The target was a Crp/Fnr family transcriptional regulator from a Caldilineaceae bacterium: MKRVYRRGELIVIAPDAVLEIEQGVVIKTVIHLDGAEVLLGFHGAGQIITPHPEDSCHIQLCAHTEVHAQIVSWRAAGQMAELPNRLRAQIWQQEAWAAMQARPAYEERLLGILSLLAEQFGHPHQDGALIDLRITHQQLASAIGATRTTVTRLLSDLRRRQLITTQGSGNQERICLHQAPHSLHI

The starting design was a 64-residue minibinder: MKITKKKKEEKKKYKKRFKRVLKSYRAENRQYISLAKKNGNDELVKFLRESIPTIFSKAFEALE

Predicted complex (target, then binder):
Amino acid sequence: MKRVYRRGELIVIAPDAVLEIEQGVVIKTVIHLDGAEVLLGFHGAGQIITPHPEDSCHIQLCAHTEVHAQIVSWRAAGQMAELPNRLRAQIWQQEAWAAMQARPAYEERLLGILSLLAEQFGHPHQDGALIDLRITHQQLASAIGATRTTVTRLLSDLRRRQLITTQGSGNQERICLHQAPHSLHI
Amino acid sequence: MKITKKKKEEKKKYKKRFKRVLKSYRAENRQYISLAKKNGNDELVKFLRESIPTIFSKAFEALE
């Protein structure tokens, strides 16, 4: 069943269904019982999203852009010819995100996450890769386990050192990454 | 002394957050395994089961 989600719309997946993304970006956030929010990643075209089975935390799915997707039954999803390759790629993406989030310094986490976003959503721009995704400072803070103020300071420092440039301001800001962060063998 | 205490508390908070992240990925991977099982894809099930320890191993190495 085809679905179109507007930017900002919450996405709910029935327990017996899977979401297959055809176009656009879905943001996945976990909300823990103590109210802590952790950004788990962005899902783009060709990725699938399963319903979360646990009651100890809440997975929130939001259309970060306009999203075109299909709701697929659990059985039909398991019979997809592409399923093994899609799940392998999604596991490798999880490993990359976990490795970047495990870095001891906030700057290393931030550069690592920006590098992964540039790989997934970036295109060439001048001397770097422009991340074609509007990402707030709060979203980056949730991704690296820092405060929004800390992310704002880190981004200012990175701009001053010419490791990034930015286009626009506020919620319209896009980041151009000029240097790859340190890698944990990814 | 306060510097040492603050640094120790930051490391504890980071480990707690990281365990939450890993717990969420583990739950997601269990769903992938269930999907593969319901459709009888034993090779995919074996691959997915091996991925959970790998994610943990890479994450703990990075915490050192």
């Amino acid at each position: 069943m085809k679905r179109v989600y507007r930017r900002g719309e919450l996405i709910v997946i029935a327990p017996d269904a899977v979401l297959e993304i055809e176009q656009g970006v879905v943001i996945k956030t976990v909300i823990h019982l103590d109210g802590a929010e952790v950004l788990l990643g962005f899902h783009g075209a060709g990725q699938i999203i399963t319903p979360h089975p646990e009651d100890s935390c809440h997975i929130q799915l939001c259309a970060h852009t306009e999203v075109h997707a299909q709701i697929v039954s659990w059985r039909a999803a398991g019979q997809m010819a592409e399923l093994p390759n899609r799940l392998r790629a999604q596991i490798w993406q999880q490993e990359a995100w976990a490795a970047m989030q495990a870095r001891p310094a906030y700057e290393e986490r931030l550069l690592g996450i920006l590098s992964l976003l540039a790989e997934q959503f970036g295109h060439p721009h001048q001397d770097g890769a422009l991340i074609d995704l509007r990402i707030t400072h709060q979203q980056l803070a949730s991704a690296i386990g820092a405060t929004r103020t800390t992310v704002t300071r880190l981004l200012s420092d990175l701009r001053r050192r010419q490791l990034i440039t930015t286009q626009g301001s506020g919620n319209q800001e896009r980041i151009c990454l000029h240097q790859a962060p340190h890698s944990l063998h990814i | 002394m306060k510097i040492t205490k603050k640094k120790k508390e930051e490391k504890k908070k980071y480990k707690k957050r990281f365990k939450r992240v890993l717990k969420s990925y583990r739950a997601e991977n269990r769903q992938y395994i269930s999907l593969a099982k319901k459709n009888g894809n034993d090779e995919l099930v074996k691959f997915l089961r091996e991925s959970i320890p790998t994610i943990f191993s890479k994450a703990f190495e990075a915490l050192e």

The binder's two helices lay across a largely helical site. On the target, this ran from Trp74, past Leu87, Ile91 and Gln94, to Ala102 and a patch around Val38 and Gly145. Every structure and verdict here was computed, and none has experimental support. A script chose the binder substitutions, each time starting from the best design so far, which we will call the baseline.

## Round 1: positions 31 and 51

We began with Gln31Val and Ser51Thr, and the modelled interface deteriorated. Valine still touched the target's Thr50, Pro53 and Trp74, but could not replace glutamine's hydrogen bond to the Pro51 backbone, a plausible cost. Binder position 51 went from marginal contact to nothing steady. The starting design remained the baseline.

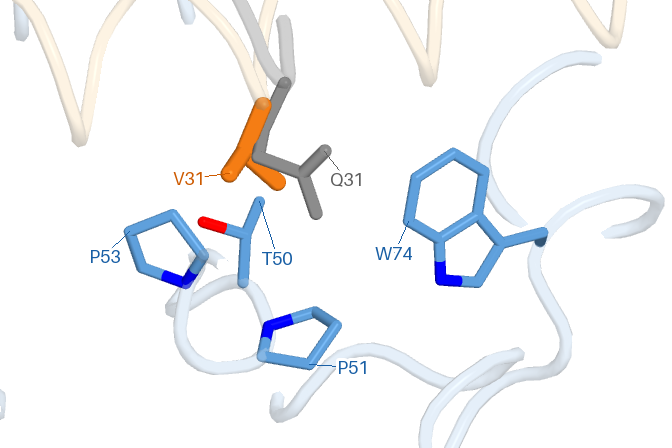
Gln31Val beside the target's Thr50, Pro51, Pro53 and Trp74, with the old side chain gray, the new one orange and target residues blue. Here and below, any dashes link polar atoms that lie close in one sampled model; only those that persist from model to model count as bonds in the text.

## Round 2: positions 17 and 41

With Arg17Phe and Asn41Phe, the modelled interface improved. Phe17 gave up arginine's hydrogen bonds to the target backbone at Ser142 and Ala143, but spread against Val38, Gln101, Ala143, Ile144 and Gly145. In the binder's loop, Asn41 had only grazed the target's Pro84, whereas Phe41 covered Gly78, Leu83 and Pro84. Both rings probably helped by burying nonpolar surface, and both entered the baseline.

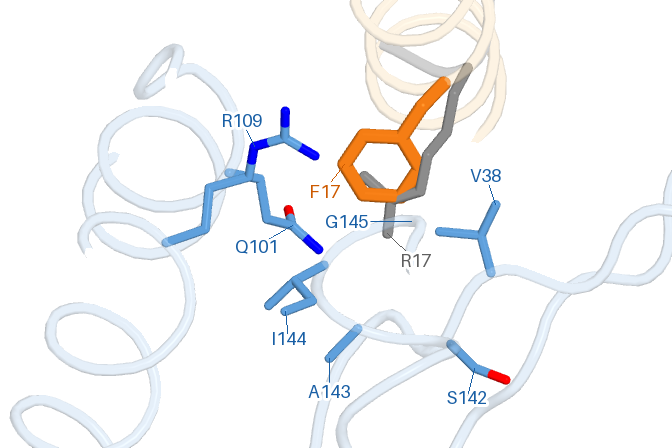
Arg17Phe among the target's Val38, Gln101, Ala143, Ile144 and Gly145.

## Round 3: positions 17 and 58

Next came Phe17Arg and Lys58Arg, and the modelled interface deteriorated sharply. Arg17 lost the ring's contacts with the target's Val38 and Gln101 and brought its positive charge near Arg109. That apparently outweighed a new salt bridge from binder position 58, previously unengaged, to the target's Glu95. The baseline stood.

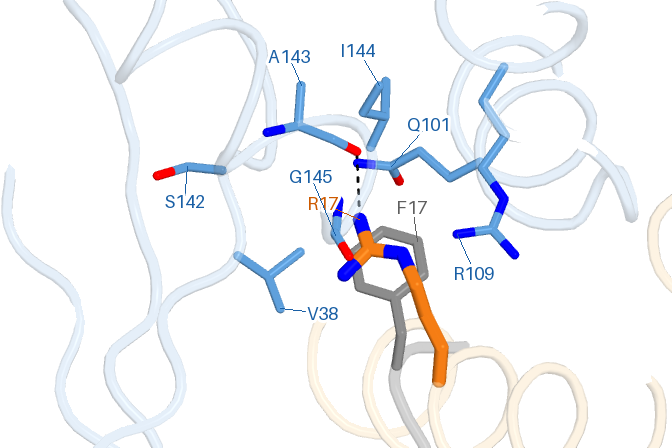
Phe17Arg near the target's Val38, Arg109, Ala143 and Ile144.

## Round 4: positions 18 and 47

Phe18Met and Phe47Trp improved the modelled interface. Methionine kept the target's Gln101 and Ala102 but let go of Ala98. Tryptophan's larger ring added the target's Ile91 to Arg88 and Trp92, and the binder's Ile52 and Phe56 also gained contacts. Fuller packing along the second helix may explain the gain, though neither substitution was tested alone. Both were kept.

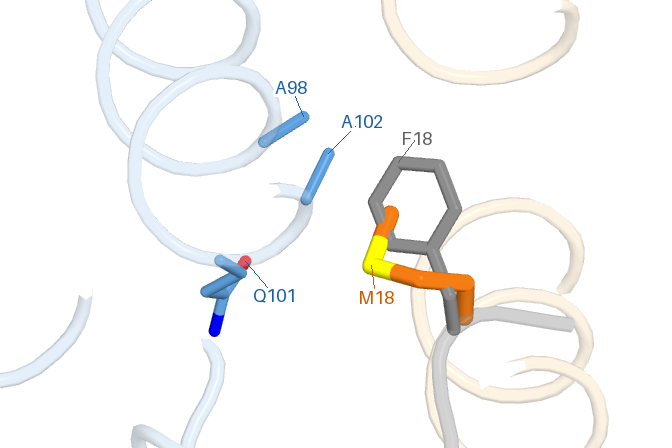
Phe18Met against the target's Ala98, Gln101 and Ala102.

## Round 5: positions 25 and 55

The modelled interface deteriorated with Tyr25Phe and Ile55Glu, so neither was retained. Phe25 packed as before but lacked the hydroxyl that had bonded to the backbone of the target's Leu40. Glu55 lost isoleucine's contact with the target's Trp92 and put a negative charge beside Glu95. Either could have been responsible.

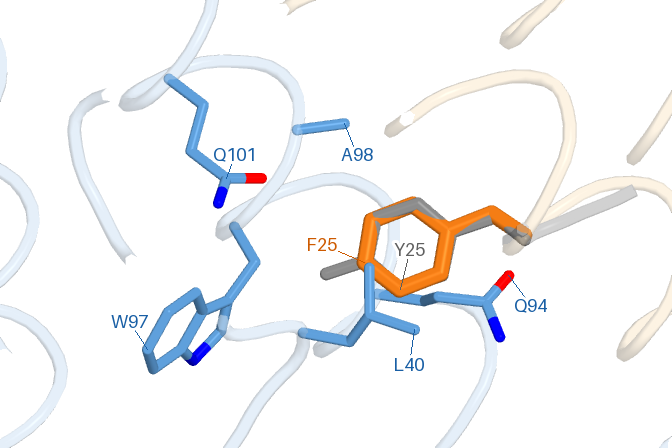
Tyr25Phe beside the target's Leu40, Gln94 and Ala98.

## Round 6: positions 17 and 28

Phe17Val with Glu28Tyr brought a large deterioration in the modelled interface. Valine seemed too short for the patch phenylalanine had filled. Glu28 had formed a salt bridge with the target's Lys28 and a hydrogen bond with Gln94; tyrosine made neither and rested on Pro53. We stayed with the baseline.

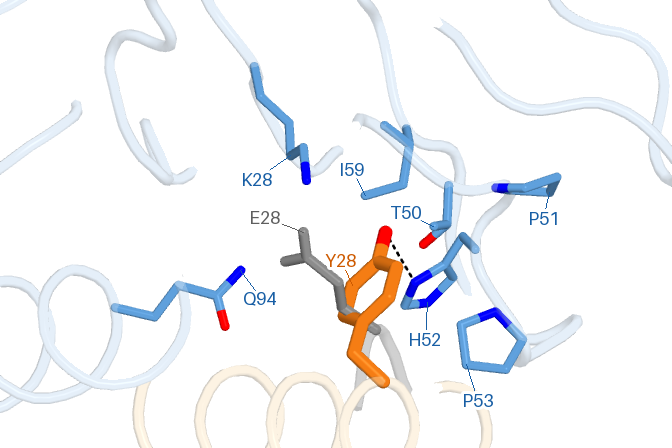
Glu28Tyr near the target's Lys28, Pro53 and Gln94.

## Round 7: positions 28 and 35

After Glu28Lys and Leu35Phe, the modelled interface again deteriorated badly. Lys28 on the binder kept the bond to the target's Gln94, but reversing the charge removed the salt bridge. Phe35 reached beyond the target's Trp74 to Leu83 and Leu87, while the binder's Tyr25 lost hold of Leu40. Extra packing was apparently poor compensation, and the pair was dropped.

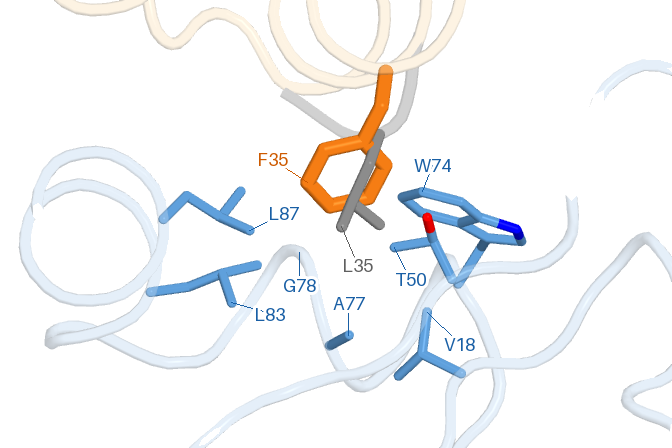
Leu35Phe among the target's Trp74, Leu83 and Leu87.

## Round 8: positions 35 and 44

Leu35Pro and Leu44Val made the modelled interface deteriorate severely, and were discarded. The leucines had touched the target's Trp74 and its Pro84 and Arg88, respectively. The variant could not be placed reliably, so its contacts are unknown. Proline lacks the backbone NH that a helix needs, and may have distorted the binder.

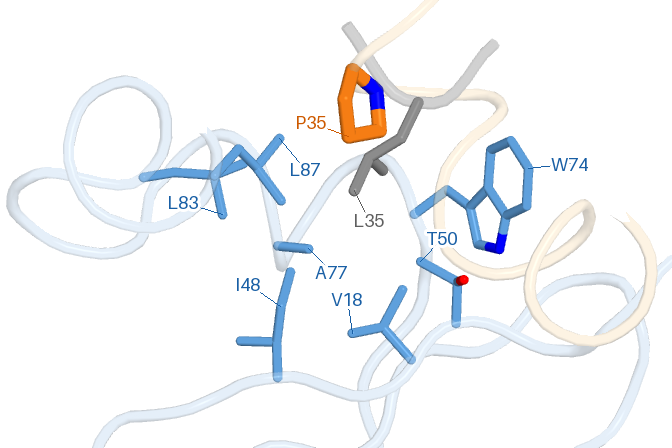
Leu35Pro, laid onto the baseline's pose, near the target's Val18, Trp74 and Leu83.

## Round 9: positions 20 and 41

For Arg20Tyr and Phe41Trp, the result was a deterioration of the modelled interface. Tyr20 traded the salt bridge with the target's Asp34 for hydrogen bonds to Asp34 and His32, and Trp41 added the target's Ala77. Yet the binder's Glu10, Phe17 and Met18 each lost contact somewhere, so the bulky rings may have shifted the fit. The baseline held.

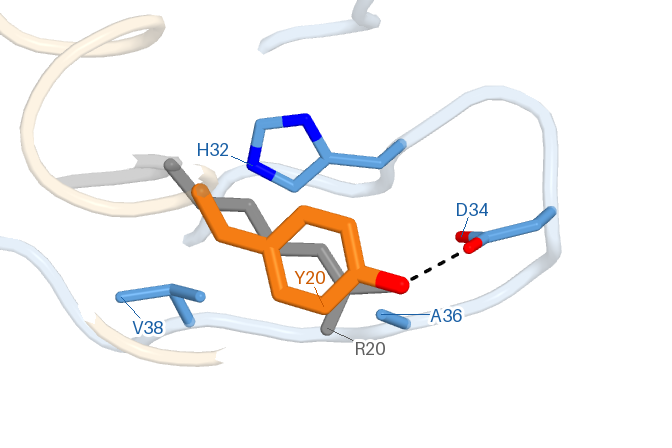
Arg20Tyr beside the target's His32, Asp34, Ala36 and Val38.

## Round 10: positions 25 and 30

Tyr25Ser and Arg30His caused the modelled interface to deteriorate steeply. Serine only brushed the target's Gln94, giving up tyrosine's packing and its bond to Leu40; a hydroxyl on so short a side chain presumably could not reach. His30 lost arginine's salt bridge with the target's Asp55. Neither substitution went forward.

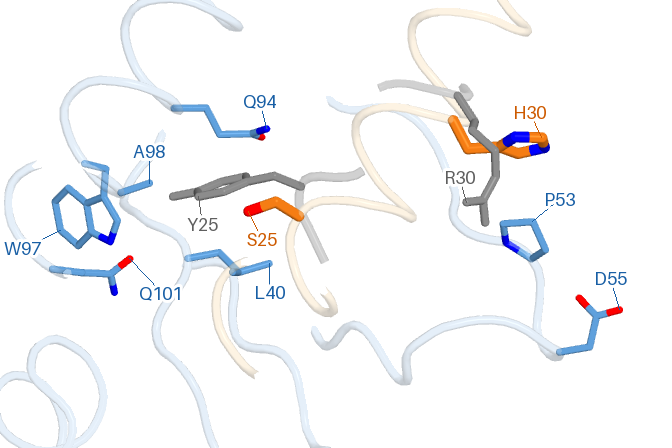
Tyr25Ser and Arg30His with the target's Leu40, Asp55, Gln94 and Ala98.

## Round 11: positions 29 and 48

Asn29Leu and Leu48Tyr left the modelled interface essentially unchanged, and the baseline stayed. Leu29 exchanged a hydrogen bond to the target's Gln94 for packing against Ile91, just as position 48 lost its own contact with Ile91. One leucine may have stood in for the other.

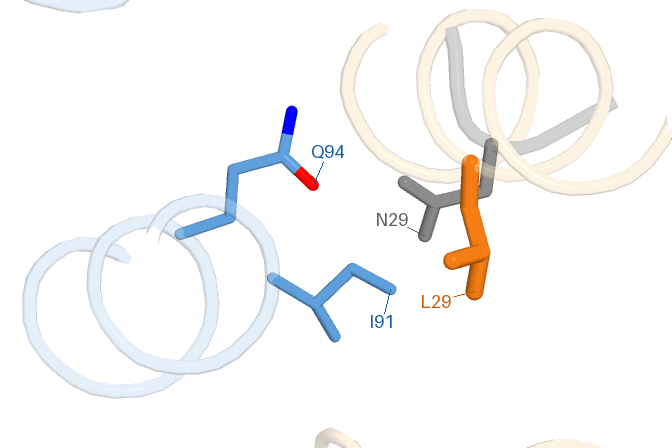
Asn29Leu next to the target's Ile91 and Gln94.

## Round 12: positions 28 and 31

With Glu28Thr and Gln31Arg, the modelled interface deteriorated heavily. Threonine, short and uncharged, scarcely reached the target's Lys28 and Gln94. Arg31 bonded to the target backbone at Pro15 and Pro51 but left Thr50 and Pro53. Losing the salt bridge was again a likely cost, and the pair was set aside.

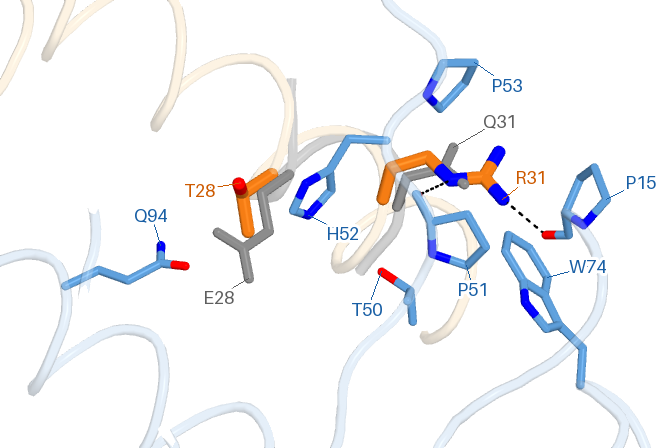
Gln31Arg and Glu28Thr near the target's Pro15, Pro51, Trp74 and Gln94.

## Round 13: positions 32 and 38

The modelled interface held roughly level with Tyr32Phe and Lys38Arg, which were not adopted. Phe32 lost the hydrogen bond to the target's Gln90 but still packed against Thr50, Leu87, Gln90 and Ile91. Arg38 lay on the target's Trp74, as lysine had. At position 32, the ring seemed to matter more than the hydroxyl.

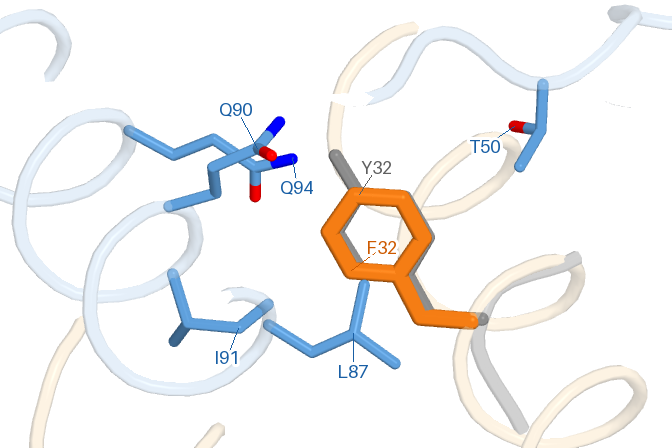
Tyr32Phe among the target's Thr50, Leu87, Gln90 and Ile91.

## Round 14: positions 21 and 31

Val21Ile and Gln31Glu produced a marked deterioration in the modelled interface. Ile21 kept the target's Gln101 and added Val38. Glu31 lost the target's Thr50 and Trp74, along with the hydrogen bond to Pro51. Charged glutamate cannot donate to a backbone carbonyl as glutamine can, which probably contributed. The baseline was unchanged.

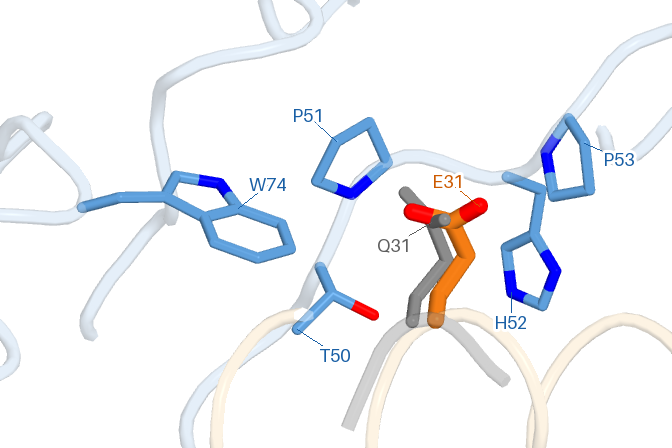
Gln31Glu beside the target's Thr50, Pro51, Pro53 and Trp74.

## Round 15: positions 14 and 20

With Tyr14His and Arg20Ile, the modelled interface improved. Histidine kept tyrosine's packing on the target's Ala102 and Arg109, moved its backbone bond from Ala102 to Gln101, and added a hydrogen bond to Arg109. Ile20 gave up the target's Asp34 and Ala36 but kept His32 and Val38 and reached Val30, a plausible fit for a compact hydrophobic side chain. Credit could not be divided, and both were kept.

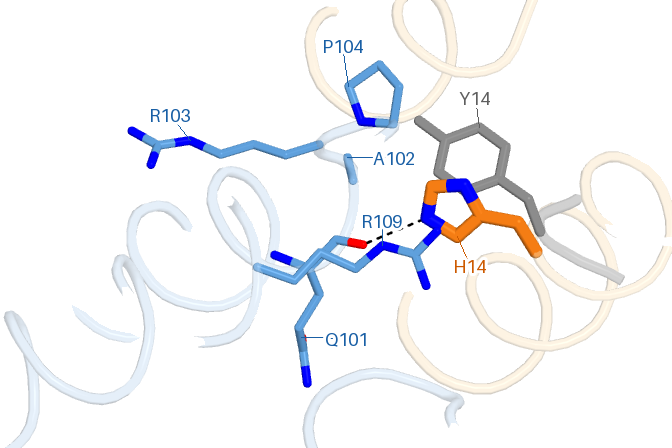
Tyr14His beside the target's Gln101, Ala102 and Arg109.

## What the predictions favored

That round gave the best design overall, carrying Tyr14His, Arg17Phe, Phe18Met, Arg20Ile, Asn41Phe and Phe47Trp. Its interface was confidently modelled and greatly improved over the start: MKITKKKKEEKKKHKKFMKIVLKSYRAENRQYISLAKKNGFDELVKWLRESIPTIFSKAFEALE

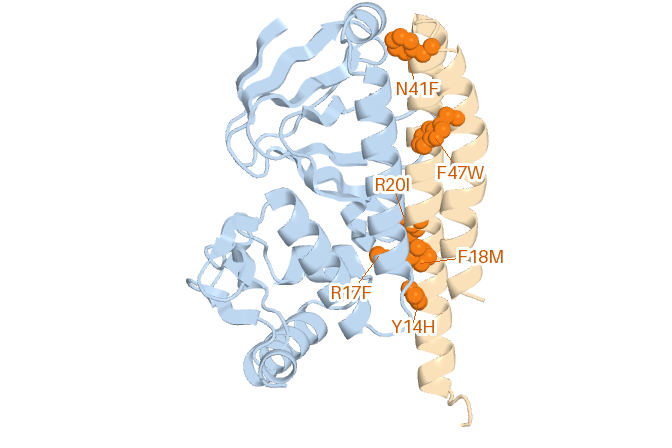
The final complex, with the target pale blue, the binder pale orange and side chains that differ from the start as orange spheres.

Since substitutions came in pairs, the lessons remained inferences. The predictions favored covering the target's nonpolar patches: phenylalanine at binder position 17 against Val38 and Ile144, phenylalanine at 41 over Leu83 and Pro84, tryptophan at 47 against Ile91 and Trp92, and isoleucine at 20 by Val30. Position 32 accepted either tyrosine or phenylalanine.

They also favored well-placed polar groups: the binder's Glu28 facing the target's Lys28 and Gln94, its Tyr25 and Gln31 reaching the target backbone at Leu40 and Pro51, and its His14 beside the target's Arg109. The things to avoid were like charges near the target's Arg109 or Glu95, small side chains at binder positions 17 and 25, loss of the acid at 28, and proline within a helix.